Side-chain choices in a minibinder against a Thermoproteota thioredoxin

The surface that this binder covers on thioredoxin from Thermoproteota is made mostly of loops. One stretch presents histidines, a proline and a tyrosine, while another mixes leucine and tyrosine with acidic and amide side chains.

Target sequence: MFKKRVYINMSKPKKLILVSAEHHPYHKKWLQLSQEVAQTLGLDFELKLEDYVFAIEHGVTDELGMAGLPQLFVEMEDGRIAVVLSEVPLDSNYQPDFEKSKAEVIEKIKNIE

Starting binder, 72 residues: SVKREFARLLYKLQLYGIGKAKAYRGKFKKFRKVLSKKEMKEIIEKIVENFKKDGIKAKISLEELEKIVFED

In silico complex, binder last:
């Protein structure tokens, strides 16, 4: 028997996971963005270096089934893992826009069910 | 946009070098059909300039990059 209004608590985000490579030129900016997001949202944070298996299992893959790094994931309290950043958008000068990415990641995490 | 997609592929080449770029060789052929040589050169120049601004050493010389983009 359904209640007239059925809004239940959804699983909450628990941990932010960055899969990256230290030799990637933008590694430090991805790390900074990830740490700032985790701090802003009160999440645990984990860095995984060159964990291609994790990135292939949970992330965005290309036509050959390969995952590019870095990629950023959120782990929910119920154990679900979702990719929240796989490519940083380019601005009108073709520069990676990390400020826009940070805002988009925060919004995406808040809207996960 | 087609221009943004082209720029993103150029970034991947410059960041990863020729060895990892083999998977993307066929994709430049598509861009040559849609973008003019002038448009592609302008985007290449912007990305080279962005690398200099960010202090990032490109993995591929400009000459090698243009060879891949225009002659592959």
């Amino acid at each position: 028997m359904f209640k007239k209004r059925v809004y239940i608590n959804m699983s909450k985000p628990k941990k932010l996971i960055l899969v990256s490579a230290e030799h990637h030129p933008y590694h430090k900016k991805w790390l900074q963005l990830s740490q700032e997001v985790a701090q802003t949202l009160g999440l645990d944070f984990e860095l995984k270096l060159e964990d291609y298996v994790f990135a292939i299992e949970h992330g965005v893959t290309d036509e050959l089934g390969m995952a590019g790094l870095p990629q950023l994931f959120v782990e929910m309290e119920d154990g679900r893992i979702a990719v929240v950043l796989s490519e940083v958008p380019l601005d009108s000068n073709y520069q990676p826009d990390f400020e826009k990415s940070k805002a988009e990641v925060i919004e995406k995490i808040k809207n996960i069910e | 946009s087609v221009k943004r997609e082209f720029a993103r592929l150029l970034y991947k080449l410059q960041l990863y070098g020729i060895g990892k770029a083999k998977a993307y060789r066929g994709k430049f052929k598509k861009f040559r059909k849609v973008l003019s040589k002038k448009e592609m050169k302008e985007i290449i120049e912007k990305i080279v300039e962005n690398f200099k601004k960010d202090g990032i050493k490109a993995k591929i010389s400009l000459e090698e990059l243009e060879k891949i983009v225009f002659e592959d």

At the start, the binder's first and third helices and a loop lay against target residues His24 to Tyr26 and Glu87 to Pro96. Each candidate was made from the best design so far, called the reference, and compared with it. All structures and binding effects here were computed, and only experiments could confirm them.

1. D54N removed the charge from binder Asp54, a third-helix residue that hydrogen-bonded to target Tyr26. Computed binding went down. No reliable bound arrangement emerged, so a preference for the carboxylate is only a tentative inference.

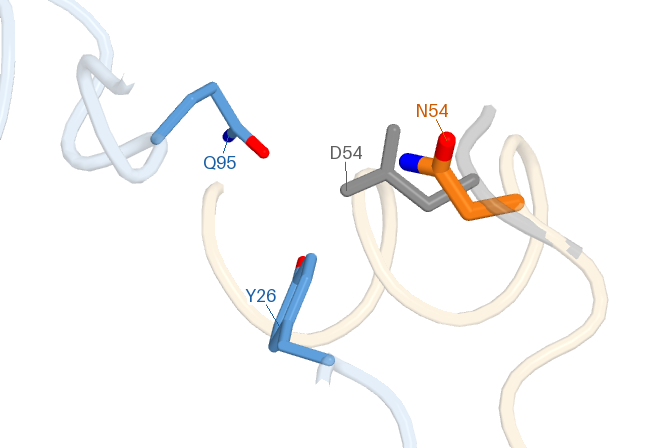
D54N beside target Tyr26 and Gln95, with the old side chain gray, the new one orange and target residues blue. In every panel, a dashed line is a polar contact in that particular model; the discussion ignores those that don't recur across predictions.

2. N50G+D54M+I56R changed binder Asp54 along with Asn50, which hydrogen-bonded to target Gln95 and the backbone of Asn93 and Tyr94, and loop residue Ile56, which rested on target Pro25 and Tyr26. The combination was expected to reduce affinity greatly. The complex could not be modelled with confidence, and no single mutation could be blamed.

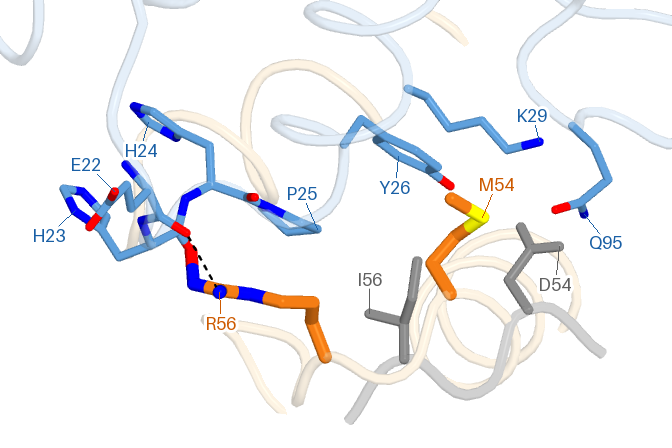
I56R and D54M near target Pro25, Tyr26 and Lys29.

3. R8H replaced a first-helix arginine that formed a salt bridge with target Glu87 and a hydrogen bond to the Val88 backbone. Computed binding stayed about level, and the start remained the reference. The histidine lay against target Glu87 and Leu90, while binder Tyr11 reached target Tyr26, so packing may have offset the lost polar bonds.

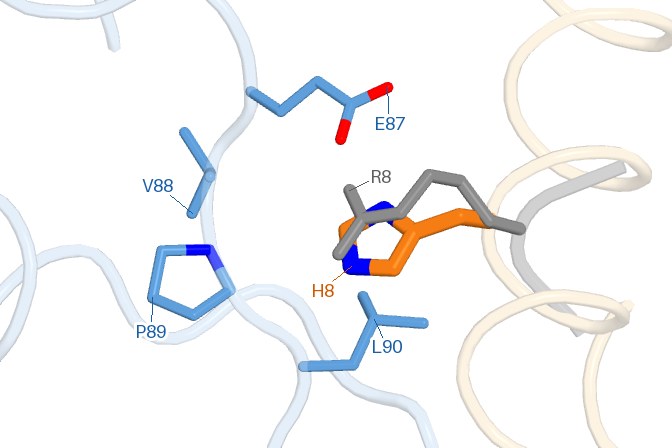
R8H with target Glu87, Val88 and Leu90.

4. K3M put methionine in place of a first-helix lysine that only grazed target Tyr94. Predicted affinity hardly moved, and the mutation was not kept. Methionine made fuller contact with that tyrosine, apparently to little benefit.

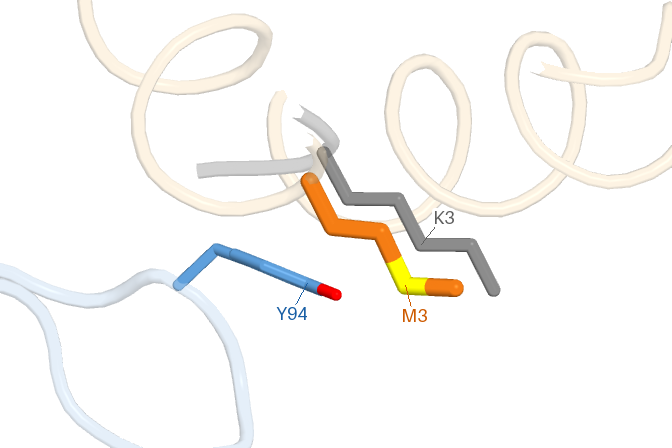
K3M next to target Tyr94.

5. L15F enlarged a first-helix leucine that sat on target Pro25 and Tyr26. This was expected to enhance affinity, and the candidate became the reference. The ring contacted target Ala21, His23, His24 and Pro25, probably covering this histidine-rich loop better with its broad, flat face. Binder Arg4, Tyr11 and Phe51 also gained contact with target Tyr94, Tyr26 and Pro25, respectively, while binder Tyr16 stopped packing against target His24.

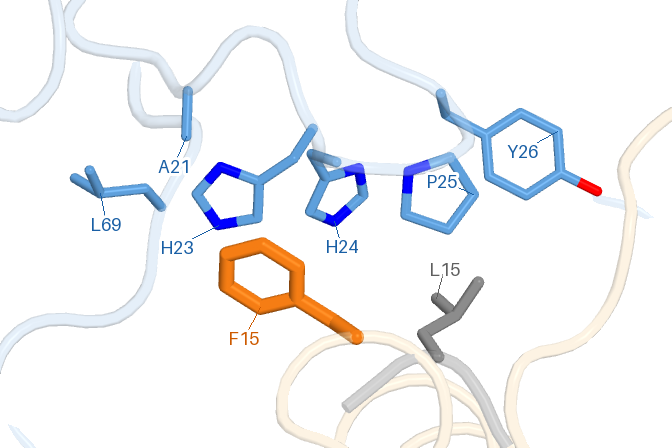
L15F among target Ala21, His23, His24, Pro25 and Tyr26.

6. R8D+Y11I+K27Y altered the first and second helices. Binder Arg8 had paired with target Glu87 and touched Leu90; binder Tyr11 had contacted target Tyr26, Leu90 and Pro96 and hydrogen-bonded to the Tyr94 backbone; binder Lys27 had paired with target Glu63. Computed binding went up, and all three mutations were carried forward. Asp8 touched target Leu90, Ile11 lay against target Tyr26 and Leu90, and Tyr27 merely brushed target Glu63. Elsewhere, binder Asp54 gained a salt bridge to target Lys29, binder Phe15 left target Pro25, and binder Arg4 lost its contact with target Tyr94 and its bond to the Leu90 backbone. Smaller side chains may have let the first helix settle differently, but no mutation's share was isolated.

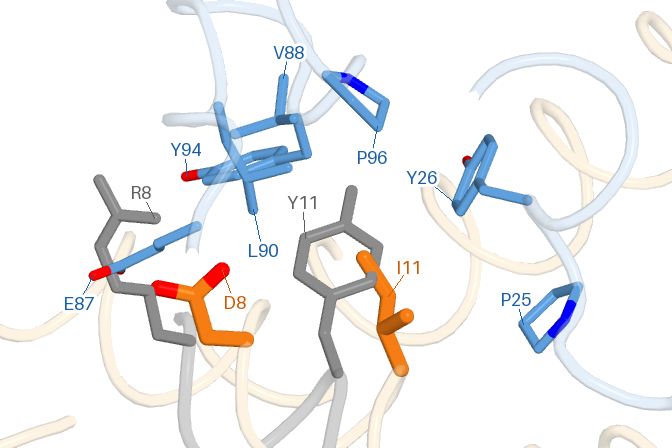
Y11I and R8D facing target Tyr26, Glu87, Leu90 and Tyr94.

7. R4I exchanged a first-helix arginine that now formed a salt bridge with target Glu87 and leaned on Leu90. The mutation was expected to enhance affinity and joined the reference. Isoleucine contacted target Leu90 and Tyr94, and binder Gln14 reached target Pro25. Covering the leucine and tyrosine with a nonpolar group was probably worth more than the charge pair.

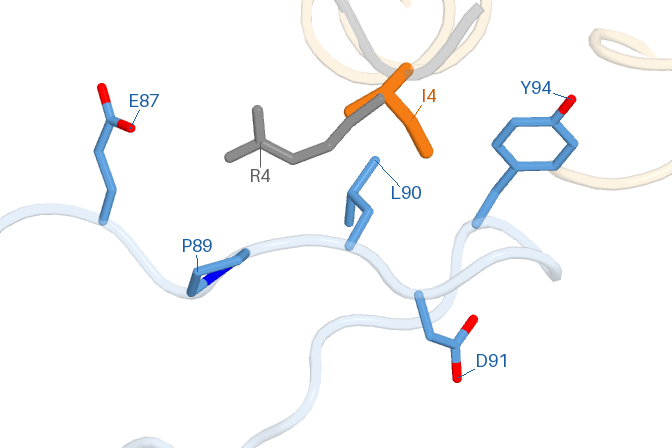
R4I near target Glu87, Leu90 and Tyr94.

8. Y16E placed glutamate at a first-helix position whose tyrosine no longer had any lasting contact with the target. Computed binding rose, making this the new reference. Glutamate found no consistent partner either, and binder Gln14 lost touch with target Pro25, so the contacts did not explain the gain.

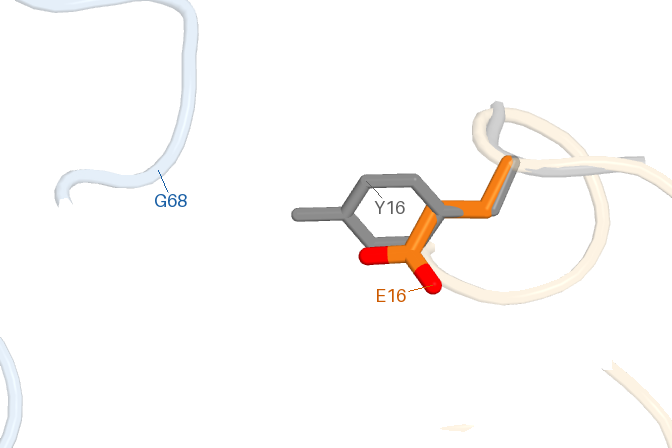
Y16E with target Gly68.

9. N50S shortened the third-helix asparagine that hydrogen-bonded to the backbone of target Asn93 and Tyr94 and rested against Gln95. Computed binding fell sharply. Serine kept the Gln95 contact but not the hydrogen bonds, probably because it lacks the reach and the paired donor and acceptor of an amide. Binder Lys46 also lost contact with target Asn93.

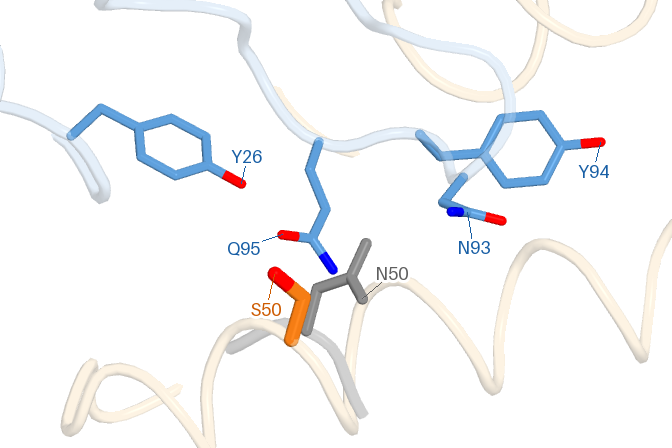
N50S beside target Asn93, Tyr94 and Gln95.

10. F15V substituted valine for the binder ring that now nestled against target Ala21, His23, His24 and Leu69. A large reduction in affinity was expected. Valine reached only target His24 and Pro25, suggesting that it was too small for the site. Binder Ile11 also lost target Tyr26, although binder Ile47 gained target Tyr94.

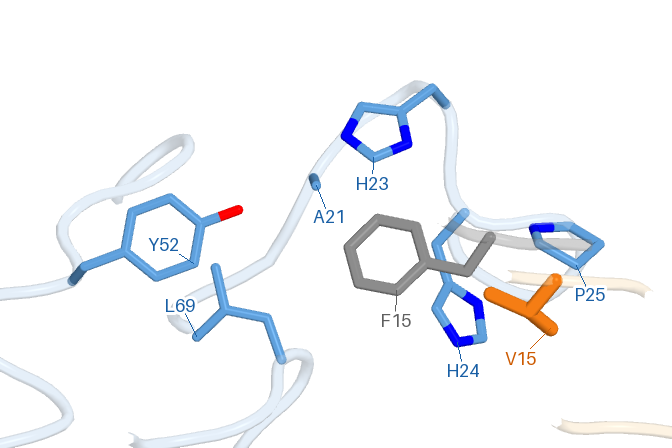
F15V among target Ala21, His23, His24, Pro25 and Leu69.

11. N50E introduced a longer, acidic side chain where binder Asn50 bonded to the backbone of target Asn93 and Tyr94. Computed binding went down steeply. Glutamate touched target Gln95 without making those bonds, and binder Lys46 came off target Tyr94. A carboxylate cannot donate hydrogen bonds, which, along with the extra length, may explain the loss.

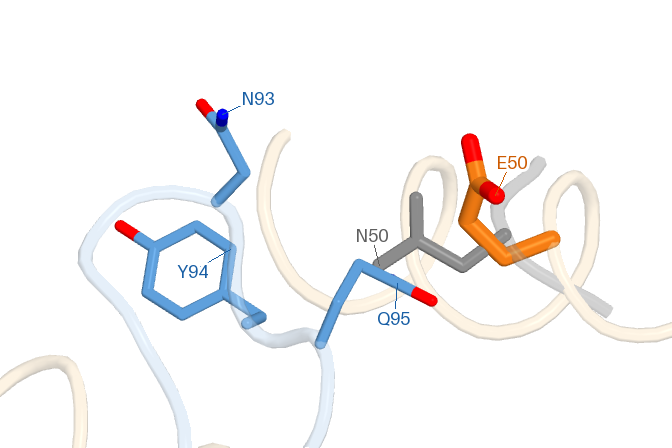
N50E with target Asn93, Tyr94 and Gln95.

12. K3V shortened binder Lys3, which by this stage lay against target Tyr94. The change was expected to reduce affinity. Valine scarcely reached the tyrosine, though binder Ile47 gained contact with it. Since methionine had been tolerated in an earlier reference, length seemed to matter more here than charge.

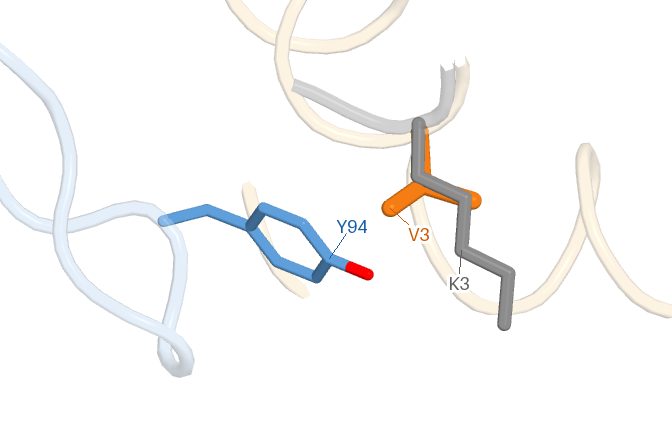
K3V next to target Tyr94.

13. F15Y added a hydroxyl to the binder ring lying against target Ala21, His23, His24 and Leu69. Computed binding dropped far below that of the reference. Tyrosine kept those contacts and even hydrogen-bonded to target Tyr52, so the contacts alone did not explain the drop. Crowding the hydroxyl or stripping its water may have cost more than the bond returned.

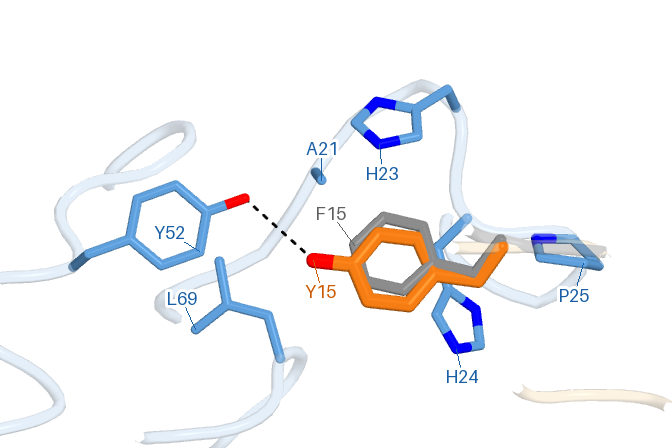
F15Y among target His23, His24, Tyr52 and Leu69.

14. F15Y+K46Q+K59L combined the same substitution with changes to binder Lys46, which lay on target Asn93 and Tyr94, and binder loop residue Lys59, which skimmed target His23. Together they were expected to reduce affinity substantially. Tyr15 bonded to target Tyr52 but lost Ala21 and Leu69, Gln46 retained only target Tyr94, and Leu59 had no persistent contact. F15Y could have sufficed for the loss, leaving the other mutations' effects unknown.

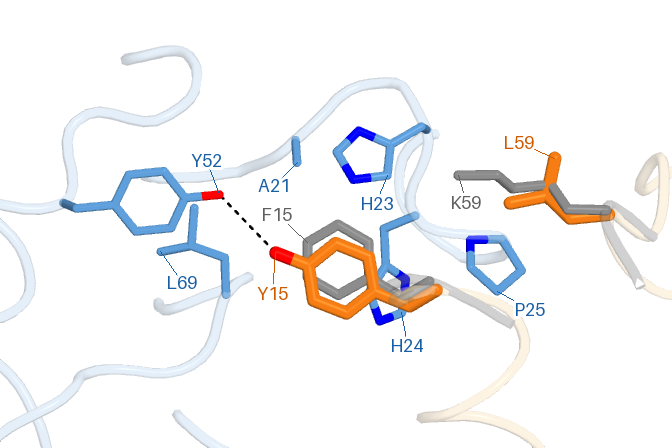
F15Y and K59L near target His23, His24 and Tyr52.

15. K46Y+N50R+F51W added bulk along the third helix, where binder Lys46 and Asn50 engaged target Asn93 and Tyr94, and binder Phe51 covered target Pro25 and Tyr26. Computed binding went down by a wide margin. Tyr46 touched target Tyr94, as did binder Ile47, and Trp51 hydrogen-bonded to target Tyr26. Arg50 touched target Gln95 without bonding to the backbone, and binder Asp54 lost its salt bridge to target Lys29. The missing backbone bonds were a plausible cause, though not an isolated one.

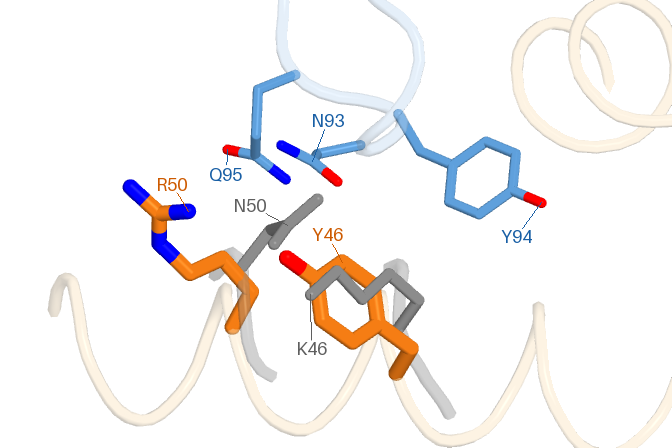
K46Y and N50R beside target Asn93, Tyr94 and Gln95.

16. A7G removed the first-helix methyl group that touched target Tyr94. Predicted affinity was essentially unchanged, and the reference stood. Glycine made only glancing contact with target Leu90, while binder Ile47 met target Tyr94, perhaps compensating.

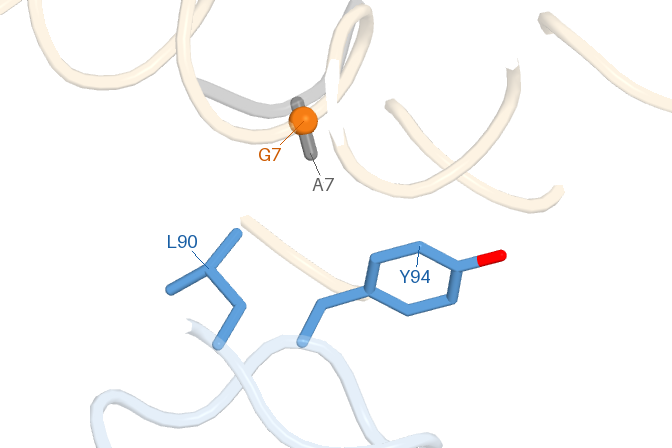
A7G with target Leu90 and Tyr94.

The best design overall was candidate 8, carrying R4I+R8D+Y11I+L15F+Y16E+K27Y. Its computed binding was far better than that of the start, and its interface was predicted with confidence.

Final binder: SVKIEFADLLIKLQFEGIGKAKAYRGYFKKFRKVLSKKEMKEIIEKIVENFKKDGIKAKISLEELEKIVFED

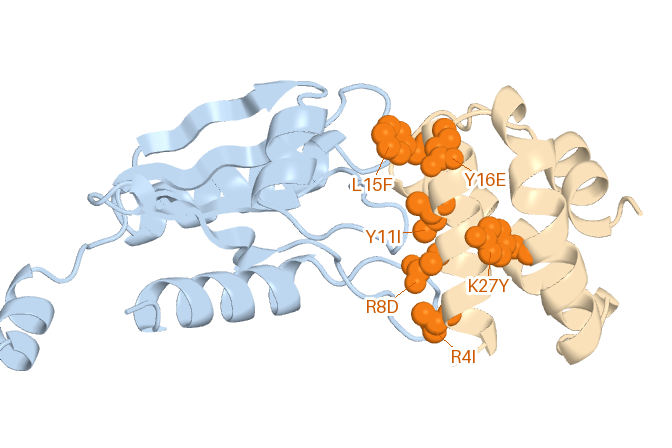
The final complex, with the target pale blue, the binder pale orange and side chains that differ from the start as orange spheres.

Against this target, the predictions favored phenylalanine at binder position 15, facing target Ala21, His23, His24 and Leu69, and asparagine at 50, bonding to the backbone of target Asn93 and Tyr94. They also favored isoleucine at 4 against target Leu90 and Tyr94, a long side chain at 3, glutamate at 16 for unclear reasons and, tentatively, aspartate at 54 near target Lys29. Binder Ile11, Phe51 and Ile56 covered target Tyr26, and binder Ile43 and Lys46 covered target Tyr94, though none was varied alone. The predictions argued against valine or tyrosine at 15, valine at 3 and the replacements tried for Asn50, and suggested that an added hydrogen bond or salt bridge is no substitute for a side chain that fits.